Scientist: The target is an EthD domain-containing protein from Leotiomycetes, with this sequence: MSFKVTVMYPNKLDTVFNMEHYLSNHMPLAEKIWGPLGLLNWELVEVVAGVDGKQSTFSVVNILTWNDGASYSAALKADDAARIFEDLPLVCNHEPIFVAGNVVARG

The starting binder is a nanobody, numbered sequentially along its chain: QVQLQESGGGLVQPGGSLRLSCAASGDISLVHFMGWYRQSPGKQRELVATISKRGLTRHVYSVKGRFTISRENAKNAWYLQMNSLKPEDTGVYYCHAWDPLEGVSWGQGTQVTVSS

Predicted complex (target, then binder):
């Protein structure tokens, strides 16, 4: 049963998001540490304005697919996970929000 | 859920010192950043200093050399030692914690007033 973790970065007036570092350093580090622990893939979305033209609350969204929720929970607690999280200030000057859950349906 | 309680604020003269303490309750095993923000009257809350789970510290330029963040893992606590205080350091100081499951947690704030 696949498990999704959505990581959302704020879209504030002073937000700085370093896409080059994210793709060249952060995500390779995350793959190295979490790949063996159940991270299957990820999809990075650069958020556009909403359909009504208003500014989105989030600027960048990363959709991670994990083997299961237990694998995700264990990966968060692994000693080396701290290296991934300590890299976050080099990615964005605002902390992301994580939401996690099971896939219950597909269209 | 992590709950945060600040202490150590007060009134102090310019050039004086204060030590702020933040006590955390609950499971902080996933907290990866701890820190202090401050809010002066009429301004937005701003970062002062952070310390990571592995002990990496960061201080904003305006307080570098005067303030030192530290942590005491055995007590689930972190501290802000504030030396050489200036009137512009006056504000409400909030302790802050971040983890990937709960996001940001804030304390209630403690008042620091630097005045003659």
């Amino acid at each position: 049963m696949s498990f999704k973790v959505t990581v959302m970065y704020p879209n504030k007036l002073d937000t700085v998001f370093n896409m080059e570092h994210y793709l060249s350093n952060h995500m390779p580090l995350a793959e190295k540490i979490w790949g063996p622990l159940g991270l299957l893939n990820w999809e990075l979305v650069e958020v556009v304005a909403g359909v009504d033209g208003k500014q989105s609350t989030f600027s960048v969204v990363n959709i991670l697919t994990w083997n299961d929720g237990a694998s995700y929970s264990a990966a968060l607690k692994a000693d080396d996970a701290a290296r991934i999280f300590e890299d976050l200030p080099l990615v964005c000057n605002h902390e992301p929000i994580f939401v996690a859950g099971n896939v219950v349906a597909r269209g | 859920q992590v709950q945060l309680q600040e202490s150590g604020g007060g009134l102090v003269q310019p050039g004086g010192s204060l030590r702020l303490s933040c006590a955390a309750s609950g499971d902080i095993s996933l907290v990866h950043f701890m820190g202090w923000y401050r809010q002066s009257p009429g301004k937005q809350r701003e970062l002062v200093a952070t310390i990571s789970k592995r002990g990496l510290t960061r201080h904003v330029y305006s307080v570098k050399g005067r303030f030192t963040i530290s942590r005491e893992n055995a007590k689930n606590a972190w501290y802000l030692q504030m030396n050489s205080l200036k009137p512009e350091d006056t504000g409400v100081y909030y302790c802050h914690a971040w983890d990937p499951l709960e996001g940001v947690s804030w304390g209630q704030g403690t008042q620091v007033t630097v005045s003659s």

How does it sit?

Colleague: Every structure here is computed, as is each judgment that a swap strengthens, weakens or preserves binding. In CDR1, binder L30 rests against target L76 and K77, H32 against A82 and F85, and F33 against F85, E86 and P89, all helical target residues. In CDR2, S52 hydrogen-bonds to target E86, and R54 forms a salt bridge with it. In CDR3, W98 lies against target F85, L88, E95, P96 and F98, while P100 and L101 reach target L76. This design is the first template, meaning the best so far.

Scientist: What does the opening round, S52L+K53R+L56S+R58Q, do?

Colleague: Predicted affinity falls. These CDR2 swaps leave no reliable pose to inspect. Leucine cannot make the hydrogen bond that S52 offers target E86, a plausible cost, while the other positions have faint or unsteady contact to begin with. No single swap can be blamed.

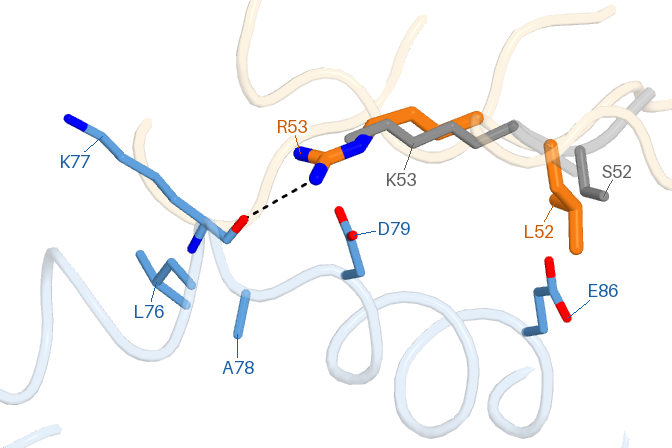
S52L and K53R near target L76, K77 and E86, with old side chains gray, new ones orange and target residues blue. These views use one predicted model apiece and draw its polar contacts as dashes; the text counts only contacts that most of the models share.

Scientist: And L30G+F33P+R54K+R58Y?

Colleague: A large predicted loss, again with an uncertain pose. Glycine removes the side chain lying against target L76 and K77, and proline replaces the ring over target F85 while constraining the CDR1 backbone. Lysine keeps R54's charge but has fewer ways to hydrogen-bond. Any of these might contribute.

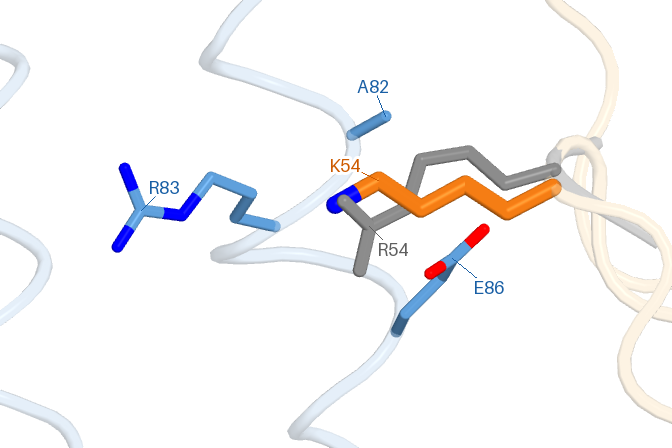
R54K beside target A82, R83 and E86, with the variant laid onto the earlier design's pose.

Scientist: What about F33Y alone?

Colleague: It is computed to be unfavorable. The original ring meets target F85, E86 and P89, and tyrosine adds only a hydroxyl. Perhaps that spot has no room for extra length or a polar tip, though the variant's placement is too uncertain to tell.

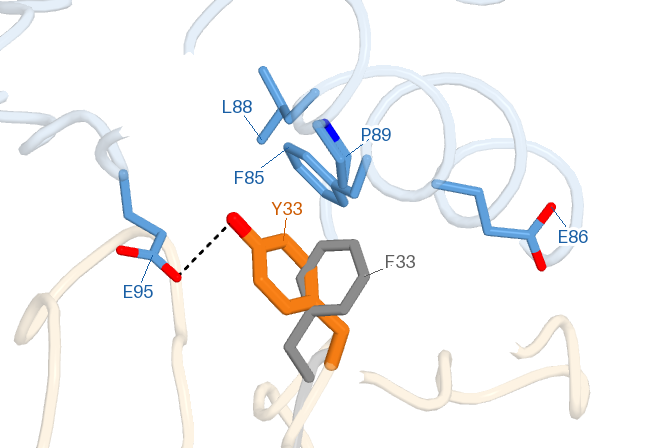
F33Y among target F85, E86, L88, P89 and E95.

Scientist: How does S52R fare?

Colleague: Predicted affinity falls sharply, and no trustworthy pose emerges. Arginine could in principle pair with target E86, but serine already hydrogen-bonds to it at close range. I infer that a long side chain fits poorly there, even with a complementary charge.

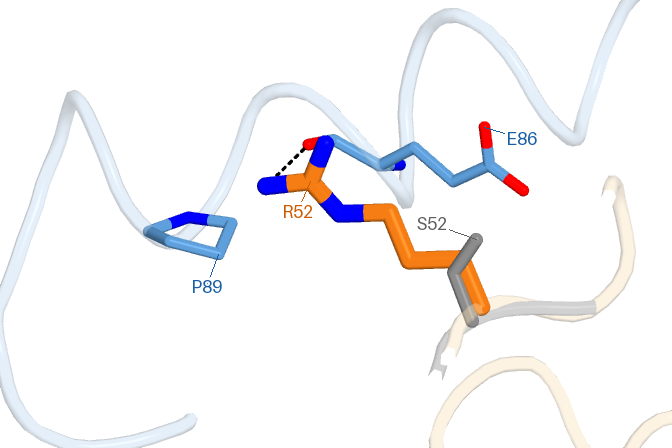
S52R beside target E86 and P89.

Scientist: And R54N?

Colleague: That is expected to be a weaker binder. R54 lies against target A82 and salt-bridges to E86, despite the like charge of target R83 nearby. Asparagine is shorter and neutral, so losing the ion pair is a likely explanation, but there is no dependable pose to confirm it.

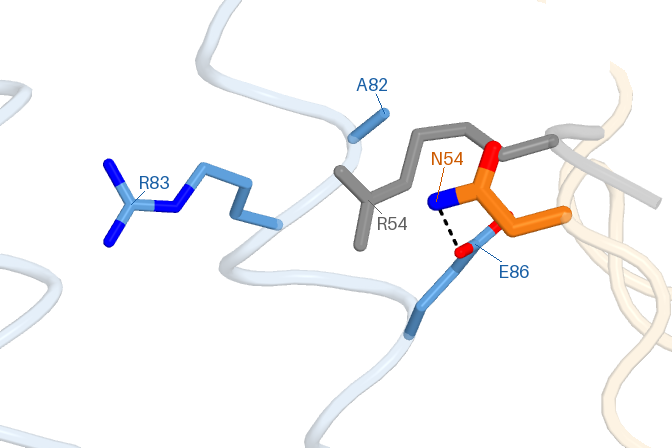
R54N near target A82, R83 and E86.

Scientist: What happens with F33I?

Colleague: It brings a large predicted gain and becomes the template. Where phenylalanine meets target F85, E86 and P89, isoleucine meets L88 and P89. Binder Y37 gains hydrogen bonds to target E95 and the N93 backbone, and binder L56 comes against target E86. Meanwhile L30 loosens from target L76, and R54 loses a backbone hydrogen bond to E86. The smaller, branched hydrophobe seems to let the whole face settle differently.

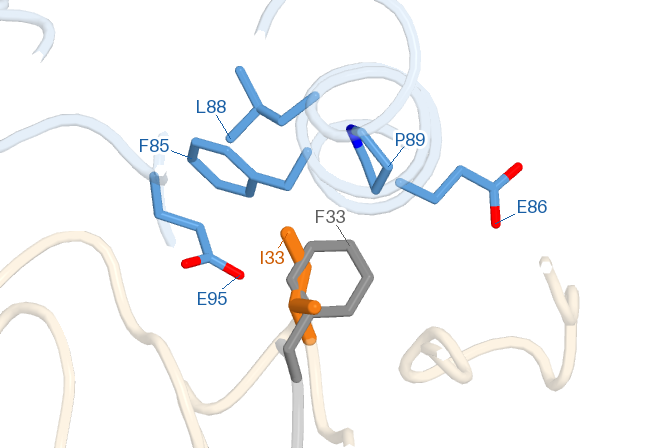
F33I among target F85, E86, L88, P89 and E95.

Scientist: On that template, how about L30T+R54H+P100L+L101V?

Colleague: The set is predicted to be strongly deleterious, and its pose is unresolved. Histidine is mostly neutral and unlikely to keep R54's salt bridge to target E86. Leucine replaces the rigid P100, which fits against target L76, F85 and F98. Both are suspects, though the swaps at L30 and L101, near target L76, cannot be cleared.

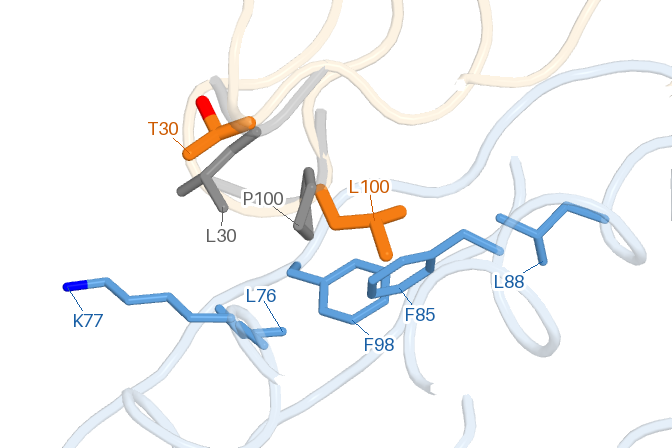
P100L and L30T near target L76, K77, F85 and F98, with the variant laid onto the earlier design's pose.

Scientist: And H32F by itself?

Colleague: Predicted affinity drops steeply. Phenylalanine touches target A82 and F85 just as histidine does, but binder R58 loses target P89, and P100 loses target L76. The larger ring may shift the binder slightly, yet the contacts hardly explain so big a loss.

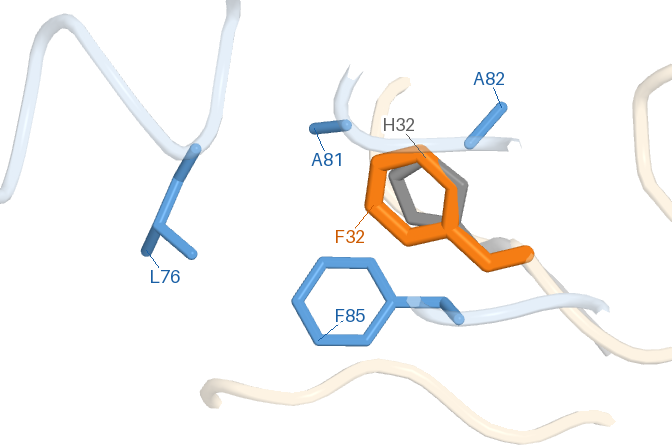
H32F near target L76, A81, A82 and F85.

Scientist: What comes of L30M+R54W+L56G+P100L?

Colleague: It is expected to be a much weaker binder, and cannot be placed with confidence. Tryptophan cannot salt-bridge to target E86, and glycine removes the L56 side chain resting against that same residue. The proline against target F85 and F98 goes too, so several supports probably weaken together.

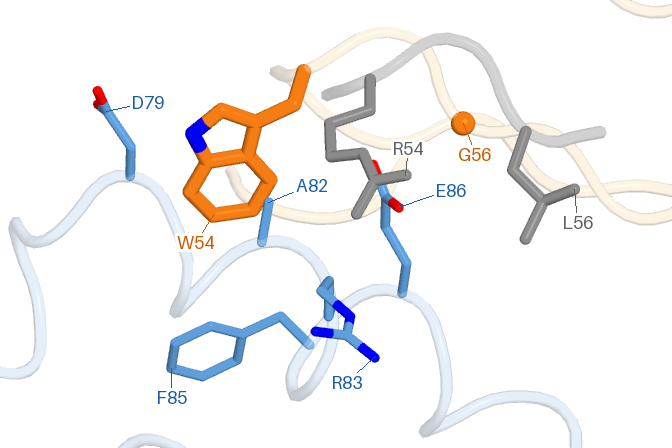
R54W and L56G near target A82, R83, F85 and E86.

Scientist: How about I28T+D99S+E102D+V104A?

Colleague: Predicted affinity rises, and all four swaps carry forward into the template. Positions 28, 99 and 102 have no lasting target contact before or after, and 104 only grazes target E95. Binder L30 regains target L76, while I33 leaves target P89 and Y37 loses its hydrogen bonds to the target. Those contacts don't explain the gain. Loop shape or one less negative charge might, but no swap can take the credit alone.

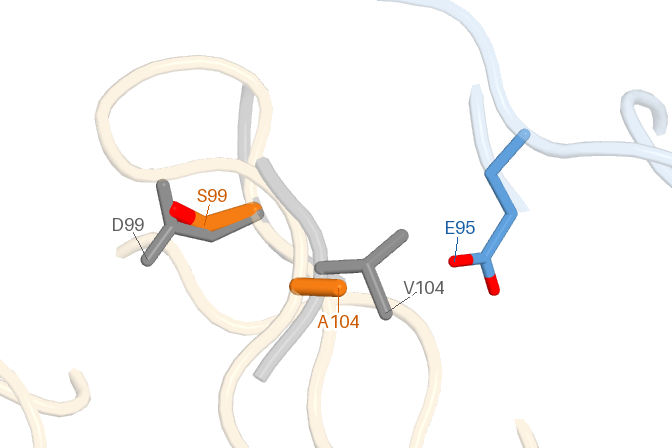
V104A and D99S with target E95.

Scientist: Then L30F+H32Y+D102E+A104V?

Colleague: That is computed to be unfavorable. Binder F30 keeps target K77 but loses L76, while Y32 stays against target A82 and F85. I33 returns to target P89 and Y37 finds target H94, but S52 sits less snugly against target E86, and R54 leaves target A82. Bulkier CDR1 rings may displace CDR2, although undoing two swaps from the previous round could matter as well.

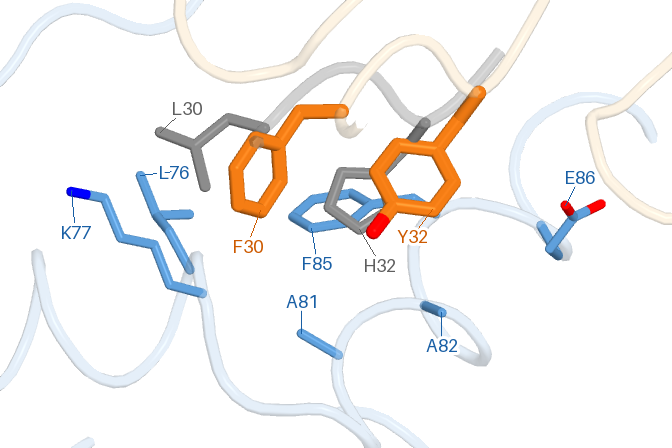
H32Y and L30F near target L76, K77, A82 and F85.

Scientist: What does H32Y+R58I+H96K+W98Y give?

Colleague: A large predicted loss, despite new polar contacts. Binder Y32 hydrogen-bonds to the target L76 backbone, and K96 salt-bridges to target E95, replacing histidine's hydrogen bond. However, binder Y98 no longer reaches target F85 or F98 as tryptophan does, I58 only brushes target P89, and P100 loses target L76. I suspect the lost hydrophobic coverage outweighs the additions, though W98Y is not isolated.

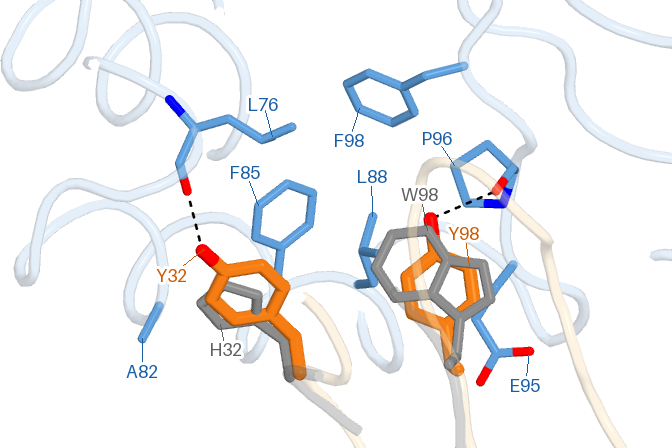
W98Y and H32Y near target L76, F85, L88, P96 and F98.

Scientist: And H32F on the current template?

Colleague: Here it is predicted to be neutral, so the template keeps histidine. The ring retains target A82 and F85 and adds A81, while binder L30 loses target K77. The same swap carries a large predicted loss on the previous template, so its effect apparently depends on the surrounding loops.

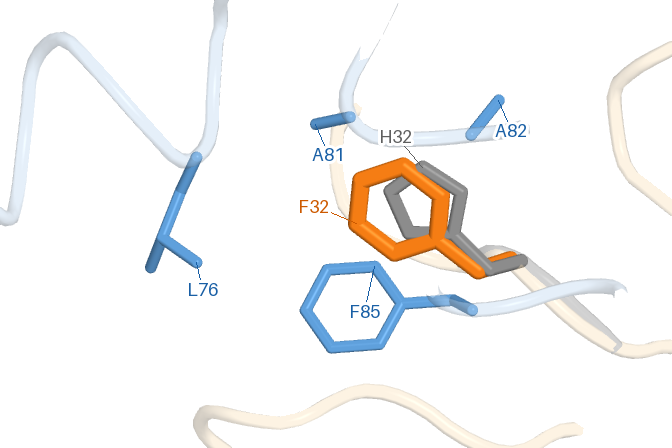
H32F beside target L76, A81, A82 and F85.

Scientist: What about L30M+H32R+I33F+S52Y?

Colleague: Predicted affinity falls a long way, with no credible pose. Arginine puts a charge against nonpolar target A82 and F85, and tyrosine brings a bulky ring where serine bonds to target E86. I33F also undoes the earlier predicted gain. Each could hurt, but their shares are unknown.

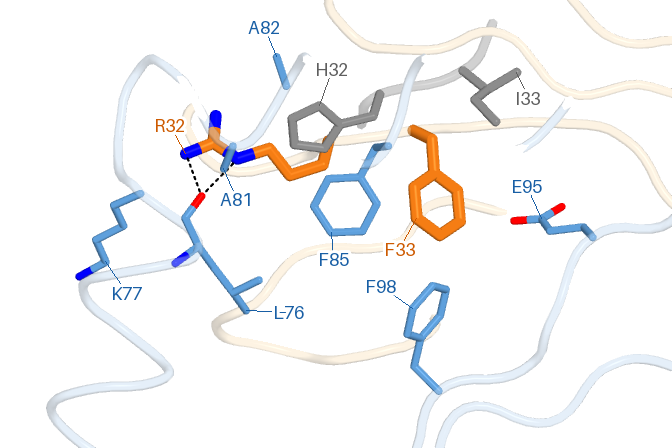
H32R and I33F near target A82, F85, E95 and F98.

Scientist: How does L56Y do?

Colleague: It is predicted to be deleterious. Leucine and tyrosine both rest against target E86, and the hydroxyl gains no hydrogen bond to it. The contacts leave this result unexplained.

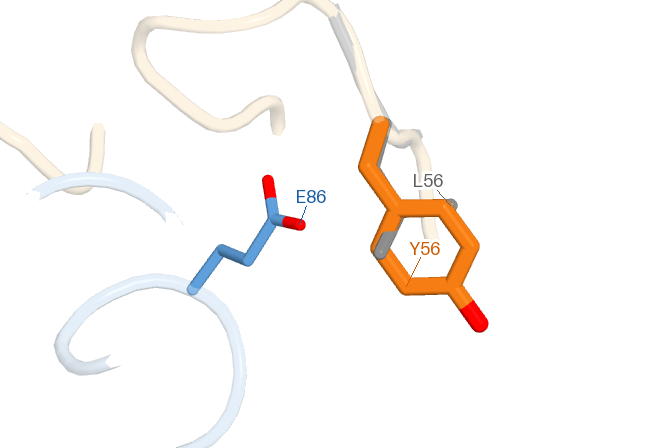
L56Y beside target E86.

Scientist: And L30F+H32F+R54S+L56I?

Colleague: That is computed to be strongly unfavorable. The swaps at 30, 32 and 56 keep their target partners, though P100 loses target L76. Binder S54 hydrogen-bonds to target E86 but gives up arginine's salt bridge and its contact with target A82 and R83. Together with R54N, this suggests that a short polar residue is a poor substitute, though the other swaps may add to the loss.

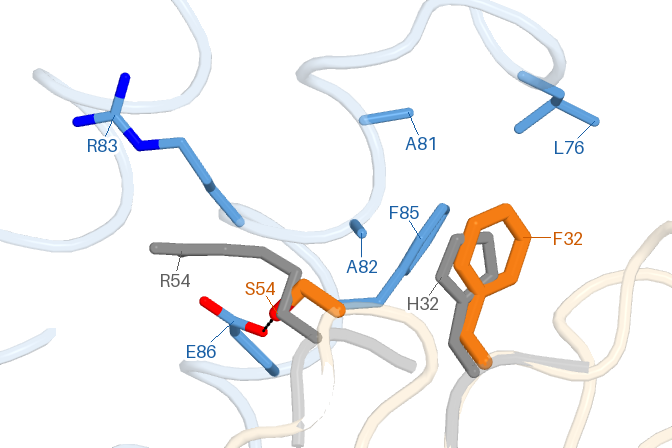
H32F and R54S near target A82, R83, F85 and E86.

Scientist: What does L101R do?

Colleague: Predicted affinity is about unchanged, and the template stays. Neither leucine nor arginine holds a contact with the target here, and binder L30 slips off target K77. Position 101 probably faces solvent in this template, where a charge is easily accommodated.

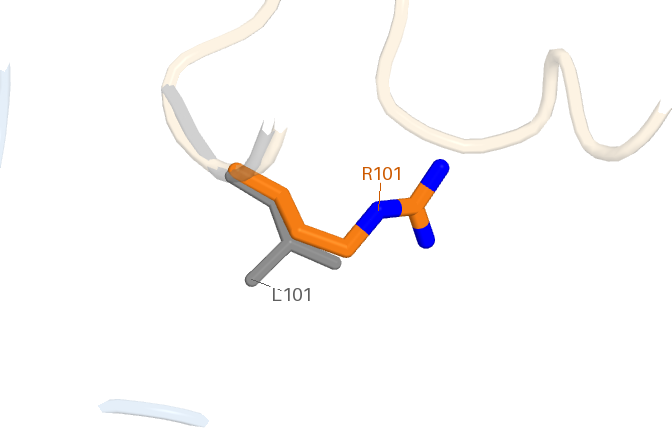
L101R, with no target residue close enough to be drawn.

Scientist: Which design comes out best overall?

Colleague: The one carrying I28T+F33I+D99S+E102D+V104A. It has a confidently modelled interface and is expected to be a much stronger binder than the start. Its sequence is: QVQLQESGGGLVQPGGSLRLSCAASGDTSLVHIMGWYRQSPGKQRELVATISKRGLTRHVYSVKGRFTISRENAKNAWYLQMNSLKPEDTGVYYCHAWSPLDGASWGQGTQVTVSS

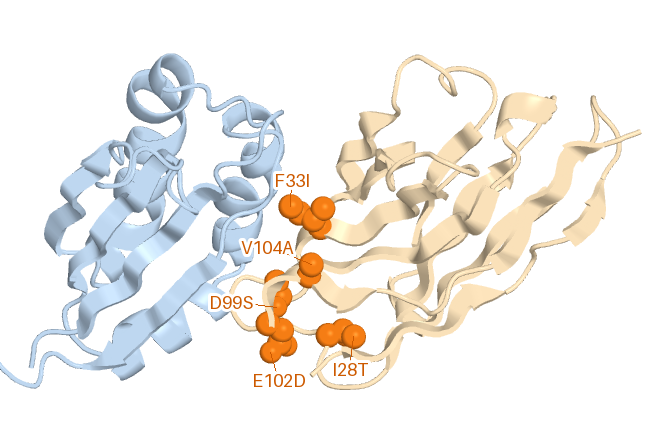
The whole final complex, with the target pale blue, the binder pale orange and side chains that differ from the start as orange spheres.

Scientist: So what does this target want from a binder?

Colleague: The predictions favor hydrophobic coverage beside a polar grip on target E86. Binder W98 supplies a broad ring across target F85, L88, E95, P96 and F98, plus a hydrogen bond to the P96 backbone. The compact P100 meets target L76, F85 and F98, with L30 against target L76 and K77, and H32 against A82 and F85. Binder H96 hydrogen-bonds to target E95, and R58 rests against target P89. Support for the choices at 30, 58, 96, 98 and 100 comes only from the poses and combined swaps.

Around target E86, the predictions favor a small hydrogen-bonding serine at binder position 52, a long, positive arginine at 54, and leucine over tyrosine at 56. At binder position 33 they favor isoleucine over an aromatic ring, even though it ends up only lightly touching the target. They also favor T28, S99, D102 and A104 as a set, while 101 tolerates leucine or arginine. They argue against bulk at 52, dropping the charge at 54, and trading hydrophobic coverage for extra polar bonds, and they show no benefit from a larger ring at 32.